The target is a metal-sulfur cluster biosynthetic enzyme from Leptospira, or possibly one domain of it. Its site spreads across strands, helices and loops, mixing aromatic and charged side chains.

Target sequence: MDLFNPKERQIYEELKHVIEPKIKMSVIDLGLVYNIKVEKYSAKIEITLPSLASPFGEYLQEEIRNRILLISGIKIVQTQVVWFPRWNFDLMAGENSKNKLGIYY

Starting antibody Fv: VH: EVQLQESGPSLVKPSQTLSLTCSVTGDSYRGSVWNWIRKFPGNKLEYMGYIFRRKVIYYNPSLKSRISITRDTSKNQYYLQLNSVTTEDTATYYCARIRGSIGLDYWGQGTTLTVSS VL: DVLMTQTPLSLPVSLGDQASISCRSSQSLLDDDEETFLEWYLQKPGQSPKLLIYKVSNRASGVPDRFSGSGSGTDFTLKISRVEAEDLGVYYCFQLNDNTLTFGAGTKLELK

A model of the two together, with the target as the first chain:
């Protein structure tokens, strides 16, 4: 993900600690974070989910919001689930994520 | 304001490769998805494919053996290549943006490309 | 592949008429989620297509309230309550379900 703002890079590093509960890997390693945008003291985080049926959307958004609100200089955090483009493990997850799941091609 | 502009040749011979460029200005949204669509004579639209970021790519299965979409973020451009064209590839080609869960909200003007001997 | 069938292909109207355009998908656009990604576009003569409706019933910015979308599952409708001259052109439905992205064949709204 191309990040243009030091605060956005800091958010990216914090999101490495937000774990998707079923897969048990971070939202960053899975490629579920589609956008991070910071303007002044406001942050907007867009994520997707592994499937439309995932029950963890609210949990992940709340976990993201709680972590990012602890960053100095951030006062407002907005989260949104987006569905396009559809998440695909093979295209969007990092190589290290695939090795952790034991997926070899 | 976001603007998209297609450019490339207006005429290509059968069996050659069609190559088009979309130049983008005014987009500050990093979650944008960059698309190619074409309109045939008779007003049929065909969705061709997209690129997201640099490497997340989708191709219409009917074109998958012939299509390539790439992007150069330093130039704010993305590209369409279509190999082995026939007269059935004669169309107006559009580039367009999808933003998040909102549809194709900005389109280029379109460029008409004719495949003829 | 999801096929999108539009009816009618041509819709002659008088100004001030109500108009109704149907779009049917070959597969349900309802997954286990409540979200349905069905859109409507208008292409006026000499112009590029413009987004009218997204997610079945949401009007895009600047779209007059005489346009409304409805439907679910496989059946979707665009209605124009009172046709104006600037509404003439070709209407397309579009679905972006999963990685399958498909336009309908179009409906030409034209004067009688």
């Amino acid at each position: 993900m191309d990040l243009f703002n030091p605060k956005e890079r800091q958010i990216y590093e914090e999101l490495k600690h937000v774990i998707e509960p079923k897969i048990k890997m971070s939202v960053i390693d899975l490629g579920l974070v589609y956008n991070i945008k910071v303007e002044k003291y406001s942050a907007k985080i867009e994520i997707t989910l592994p499937s439309l049926a995932s029950p963890f959307g609210e949990y992940l958004q709340e976990e993201i919001r709680n972590r990012i609100l602890l960053i100095s200089g951030i006062k407002i955090v907005q989260t949104q689930v987006v569905w396009f483009p559809r998440w695909n493990f093979d295209l969007m997850a990092g190589e290290n994520s695939k090795n952790k799941l034991g997926i070899y091609y | 304001e976001v603007q998209l502009q297609e450019s490339g040749p207006s005429l290509v011979k059968p069996s050659q490769t069609l190559s088009l460029t979309c130049s983008v200005t005014g987009d500050s949204y990093r979650g944008s998805v960059w698309n190619w669509i074409r309109k045939f004579p008779g007003n049929k639209l065909e969705y061709m494919g997209y690129i997201f970021r640099r490497k997340v790519i989708y191709y219409n299965p009917s074109l998958k053996s012939r299509i390539s979409i790439t992007r150069d973020t330093s130039k704010n451009q993305y590209y369409l290549q279509l190999n082995s064209v026939t007269t059935e590839d004669t169309a107006t080609y559009y580039c367009a943006r999808i933003r998040g869960s909102i549809g194709l909200d900005y389109w280029g003007q379109g460029t008409t490309l004719t495949v003829s001997s | 592949d999801v096929l999108m069938t539009q009816t009618p292909l041509s819709l002659p109207v008088s100004l001030g008429d109500q108009a109704s355009i149907s779009c049917r998908s070959s597969q349900s656009l309802l997954d286990d989620d409540e979200e349905t990604f069905l859109e409507w576009y208008l292409q006026k003569p000499g112009q590029s297509p413009k987004l009218l409706i997204y997610k079945v019933s949401n009007r895009a910015s600047g779209v007059p309230d005489r346009f409304s979308g409805s439907g679910s599952g496989t059946d979707f409708t665009l209605k124009i309550s009172r046709v104006e001259a600037e509404d003439l052109g070709v209407y397309y439905c579009f679905q972006l379900n999963d990685n399958t992205l498909t336009f309908g064949a179009g409906t030409k709204l034209e004067l009688k």

Residues are numbered sequentially along each chain. All structures and binding changes here are computed, and none is confirmed by measurement. Each design modifies the best so far, called the baseline.

## Light-chain 32 and 33

Light-chain Asp32 has no steady contact, while Asp33 rests on target Leu52. With Asp32Glu and Asp33Phe, is predicted binding tighter or looser? Neither; the baseline stays.

The pose shifts, Glu32 forms a salt bridge with target Arg86, and Phe33 meets target Ser51, Leu52 and Trp83. These contacts do not explain the tie.

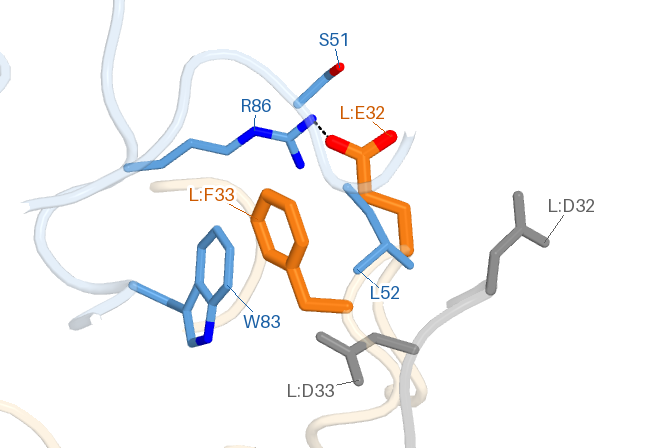
Light-chain Asp32Glu and Asp33Phe by target Leu52, Trp83 and Arg86, the old binder overlaid on the new pose, with old side chains gray, new ones orange and target residues blue. Only one of the repeated predictions is pictured each time, with dashes for its possible hydrogen bonds; the text goes by what most predictions agree on, which may be fewer bonds.

## Heavy-chain 30 and 31, light-chain 99

Heavy-chain Arg30 lies against target Asp2 and Phe4, pairs with Glu8 and hydrogen-bonds to the Ile36 backbone. Heavy-chain Gly31 grazes target Tyr34 and Asn35; light-chain Asn99 has no steady partner. Can Arg30Gly, Gly31Leu and Asn99Trp out-bind the baseline? No, the design is predicted to fall short.

Leu31 reaches target Tyr34 and Val82, and Trp99 reaches target Asn88 and Leu91, but probably neither repays the loss of arginine's network.

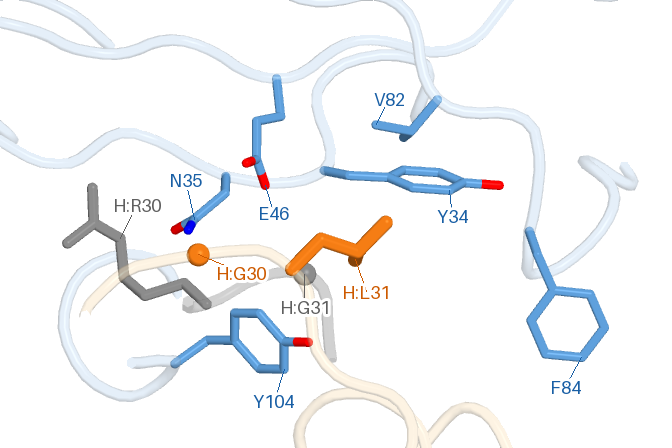
Heavy-chain Arg30Gly and Gly31Leu near target Tyr34, Asn35 and Val82, the old binder overlaid on the new pose.

## Heavy-chain 30 and 100

Now heavy-chain Arg30Leu replaces that same arginine, and Gly100Asp replaces a glycine skimming target Val82 and Phe84. Does the binder become less sticky? No, it is predicted to be about equally sticky, and the baseline stands.

Leu30 covers target Phe4 and Asn35, while Asp100 sits near like-charged target Glu46. Heavy-chain Ser101 gains hydrogen bonds to the target backbone at Trp83 and Phe84, perhaps offsetting the lost salt bridge.

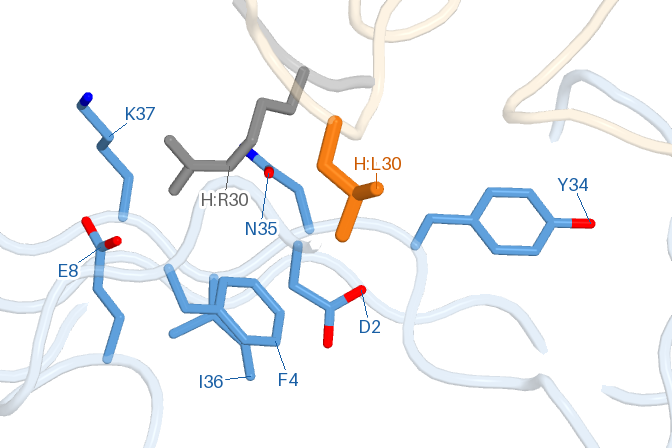
Heavy-chain Arg30Leu near target Phe4, Glu8 and Asn35.

## Heavy-chain 33, light-chain 31

Heavy-chain Val33 sits on target Phe84 and Pro85, and light-chain Asp31 on target Leu52. Does the antibody bind better with Val33Phe and Asp31Lys? No, the prediction is far worse.

No reliable pose emerges. Phenylalanine may crowd valine's space, though the charge reversal could also matter.

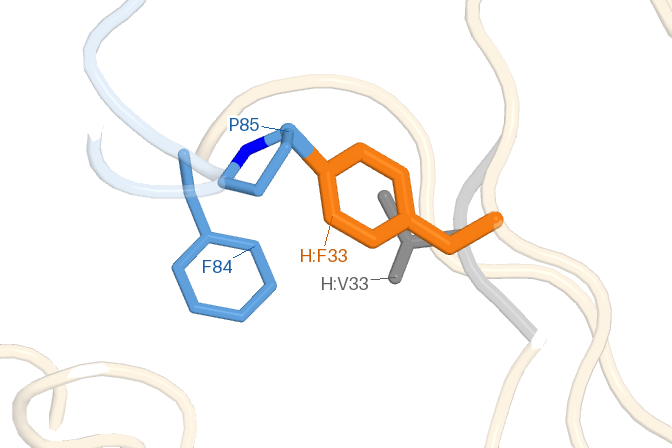
Heavy-chain Val33Phe beside target Phe84 and Pro85.

## Heavy-chain 31 and 52

Heavy-chain Phe52 lies against target Tyr34 and Pro85, with Gly31 also near that tyrosine. Do Gly31Ser and Phe52Leu improve binding? No, predicted binding declines sharply.

The binder's placement becomes uncertain. Aromatic rings stack well on proline, and leucine may be a poor substitute, but serine's share is unknown.

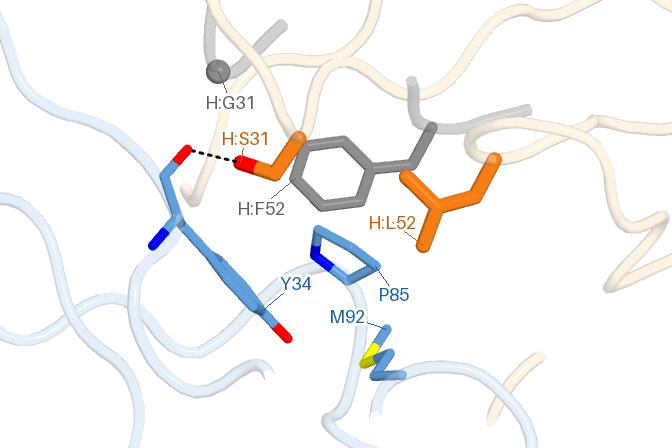
Heavy-chain Gly31Ser and Phe52Leu near target Tyr34, Pro85 and Met92.

## Heavy-chain 31, 52 and 54

Gly31Arg and Phe52Tyr revisit those heavy-chain positions, while Arg54Gln changes a residue without steady contacts. Is the design tighter or looser than the baseline? Much looser, by prediction.

There is no dependable pose to inspect. Tyrosine keeps the ring, so suspicion leans toward the bulk replacing glycine.

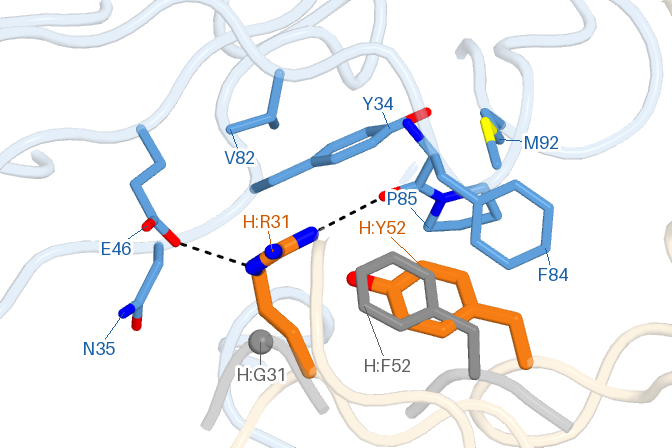
Heavy-chain Gly31Arg and Phe52Tyr near target Tyr34, Glu46 and Pro85.

## Heavy-chain 30, 53 and 101

On the heavy chain, Arg30 pairs with target Glu8, Arg53 hydrogen-bonds to the target's Val33 and Tyr34 backbone, and Ser101 brushes target Val81, Val82 and Trp83. Can Arg30Lys, Arg53Gln and Ser101Asp out-bind the baseline? Yes, they are predicted to, and this becomes the baseline.

Lys30 keeps the salt bridge. Gln53 keeps the Tyr34 bond and meets target Lys100 and Leu101. Asp101 nestles against Val82 and Trp83, hydrogen-bonding to the target's Trp83 and Phe84 backbone. Carboxylates suit exposed backbone amides, a plausible contribution, although no swap is tested alone.

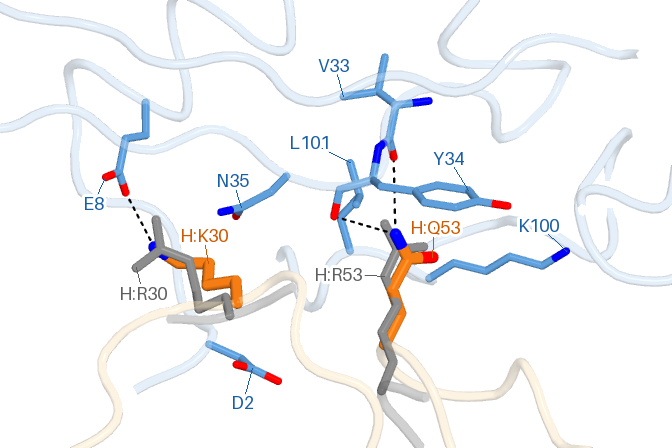
Heavy-chain Arg30Lys and Arg53Gln near target Glu8, Tyr34 and Lys100.

## Heavy-chain 31 and 33, light-chain 101

Heavy-chain Gly31 skims target Tyr34 and Asn35; heavy-chain Val33 and light-chain Leu101 both touch target Phe84. With Gly31Val, Val33Leu and Leu101Val, is the binder less sticky? Yes, predicted stickiness drops steeply.

No convincing complex forms in the model. Enlarging both heavy-chain residues may spoil a close fit.

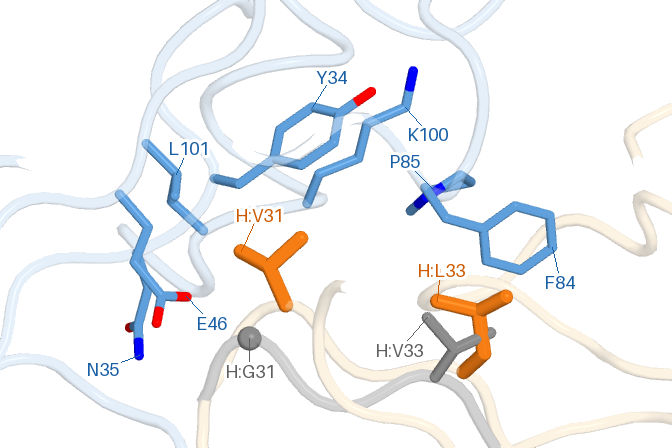
Heavy-chain Gly31Val and Val33Leu near target Tyr34, Phe84 and Pro85.

## Light-chain 98 and 99

In this baseline, light-chain Asp98 grazes target Arg86 and Asn99 leans on it. Is binding better with Asp98Gln and Asn99Val? No, it is predicted to be about the same, so neither is kept.

Both new residues only brush Arg86, suggesting that these positions contribute little.

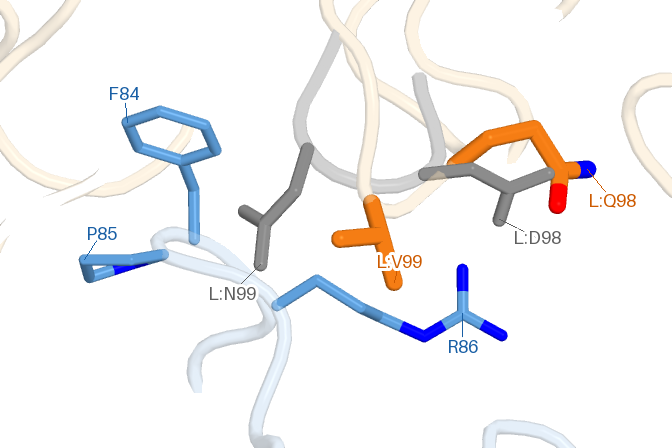
Light-chain Asp98Gln and Asn99Val beside target Arg86.

## Heavy-chain 31 and 33

Heavy-chain Gly31Arg and Val33Leu change the residues facing target Tyr34 and Phe84, respectively. Has binding improved over the baseline? No, predicted binding has declined.

Arg31 contacts target Tyr34 and Val82 and forms a salt bridge with Glu46; Leu33 retains target Phe84 and Pro85. Yet the pose shifts, and heavy-chain Tyr50 loses both Phe84 and Pro85. Added bulk seems to displace useful packing.

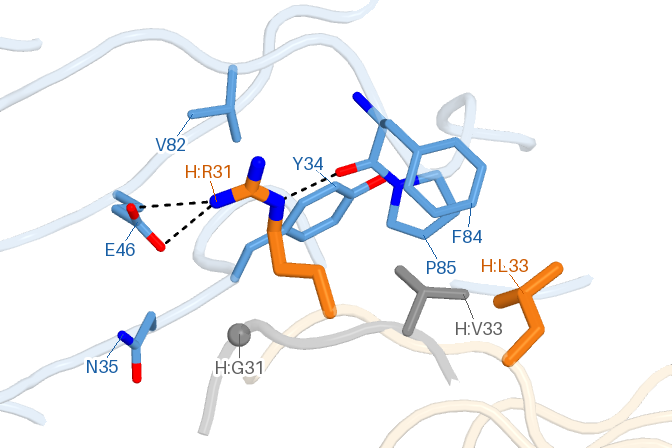
Heavy-chain Gly31Arg and Val33Leu near target Glu46, Phe84 and Pro85.

## Heavy-chain 52, light-chain 101

Heavy-chain Phe52 rests on target Tyr34 and Pro85, and light-chain Leu101 on target Phe84. Do Phe52Tyr and Leu101Thr make a tighter or a looser binder? Neither; predicted affinity roughly matches the baseline, which stays.

Tyr52 keeps both partners and adds target Met92, while Thr101 loses steady contact. Either ring appears acceptable, though a gain and a loss could be cancelling.

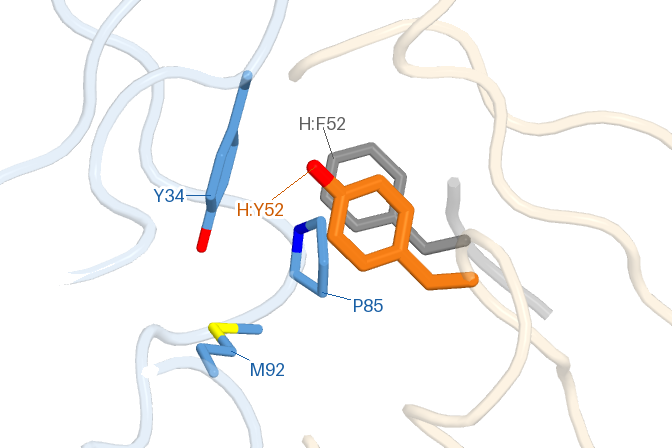
Heavy-chain Phe52Tyr beside target Tyr34, Pro85 and Met92.

## Heavy-chain 29 and 54

Heavy-chain Tyr29 has no steady contact in this baseline, whereas Arg54 touches target Asn99, Lys100 and Tyr104, hydrogen-bonding to the last two. Can Tyr29Leu and Arg54Lys out-bind it? Yes, by prediction, and both are carried forward.

Leu29 finds no steady partner, and Lys54 merely grazes target Asp2. The benefit may be indirect: heavy-chain Lys30 gains hydrogen bonds to target Asn35 and the Asp2 backbone, and escapes a like-charge encounter with target Lys37.

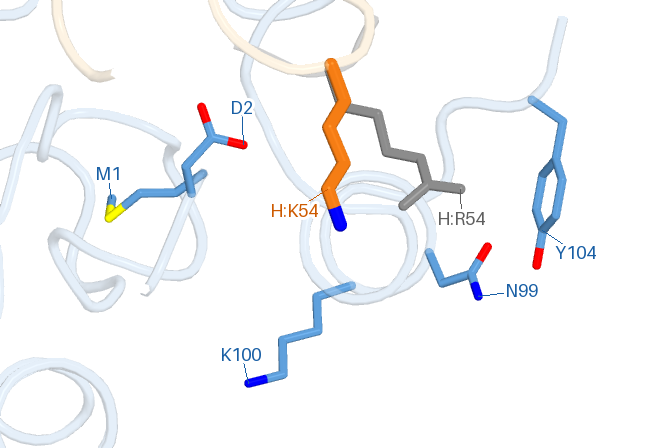
Heavy-chain Arg54Lys near target Asp2, Lys100 and Tyr104.

## Heavy-chain 30 and 52, light-chain 96

Heavy-chain Lys30 holds that network, heavy-chain Phe52 covers target Tyr34 and Pro85, and light-chain Leu96 touches target Phe84. Do Lys30Leu, Phe52Leu and Leu96Val make the binder less sticky? Yes, far less in the prediction.

The pose is unresolved. Leucine at 30 appeared in an earlier tie, making Phe52Leu the stronger suspect.

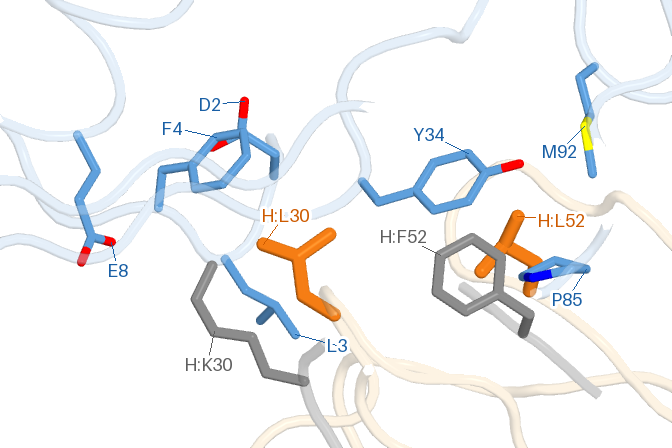
Heavy-chain Lys30Leu and Phe52Leu near target Glu8, Tyr34 and Pro85.

## Heavy-chain 52 and 54

Heavy-chain Phe52Leu, at the Tyr34 and Pro85 patch of the target, now accompanies Lys54Thr, where lysine just brushes target Asp2. Does this design bind better? No, it is predicted to be much worse.

No trustworthy pose results. Phe52Leu fares badly in every combination tried, implicating the missing ring, although it is never tested alone.

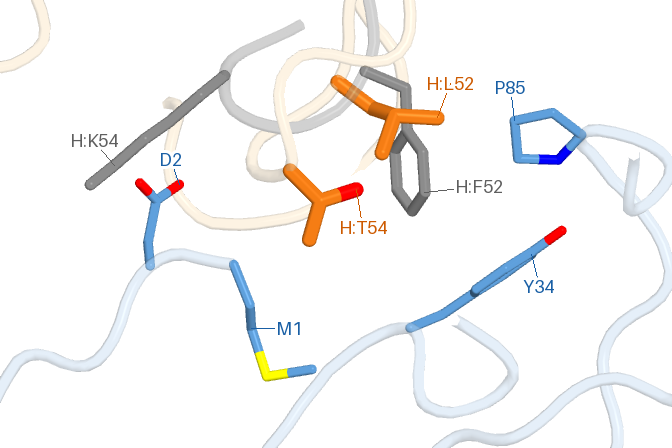
Heavy-chain Phe52Leu and Lys54Thr near target Asp2, Tyr34 and Pro85, the variant overlaid on the earlier design's pose.

## Light-chain 96 and 97

Light-chain Leu96 touches target Phe84, and Asn97 has no steady partner. Do Leu96Lys and Asn97Asp improve on the baseline? Yes, predicted binding improves, and both swaps are kept.

Lys96 still contacts Phe84, presumably through its hydrocarbon stem, although light-chain Leu101 lets go of it. Asp97 forms a salt bridge with target Arg86, a plausible but unisolated source of the gain.

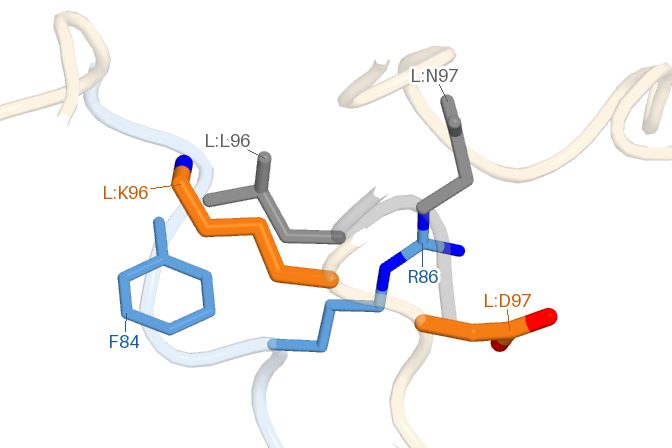
Light-chain Leu96Lys and Asn97Asp beside target Phe84 and Arg86.

## What the target asks for

The best design carries heavy-chain Tyr29Leu, Arg30Lys, Arg53Gln, Arg54Lys and Ser101Asp, with light-chain Leu96Lys and Asn97Asp. It is predicted to bind far better than the start, with a confidently modelled interface.

Final sequence: VH: EVQLQESGPSLVKPSQTLSLTCSVTGDSLKGSVWNWIRKFPGNKLEYMGYIFQKKVIYYNPSLKSRISITRDTSKNQYYLQLNSVTTEDTATYYCARIRGDIGLDYWGQGTTLTVSS VL: DVLMTQTPLSLPVSLGDQASISCRSSQSLLDDDEETFLEWYLQKPGQSPKLLIYKVSNRASGVPDRFSGSGSGTDFTLKISRVEAEDLGVYYCFQKDDNTLTFGAGTKLELK

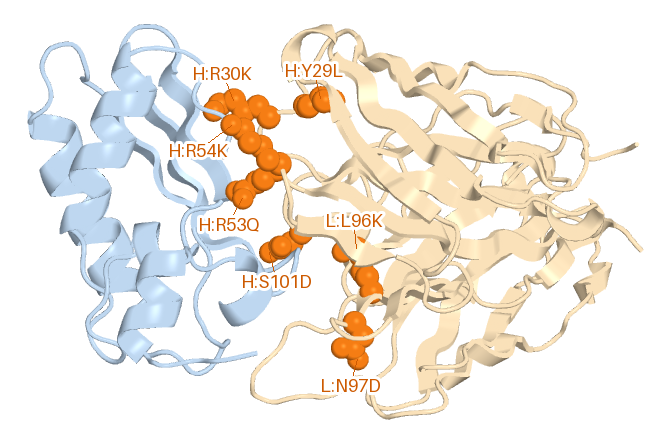
The final complex, target pale blue and binder pale orange, with side chains that differ from the start as orange spheres.

The predictions favor snug packing around target Phe84 and Pro85, supplied by heavy-chain Val33, Tyr50 and Ile98 and light-chain Phe37, with an aromatic ring at heavy-chain 52 spanning Pro85 and Tyr34.

Around this core, they favor heavy-chain Lys30 reaching target Glu8, heavy-chain Gln53 and Asp101 bonding to the target backbone, and acidic light-chain residues such as Asp97 facing target Arg86.

They disfavor designs that replace heavy-chain Gly31, enlarge Val33 or put leucine at 52, though these swaps always come with others. Extra contacts, even a salt bridge, appear worth little when they disturb the central fit.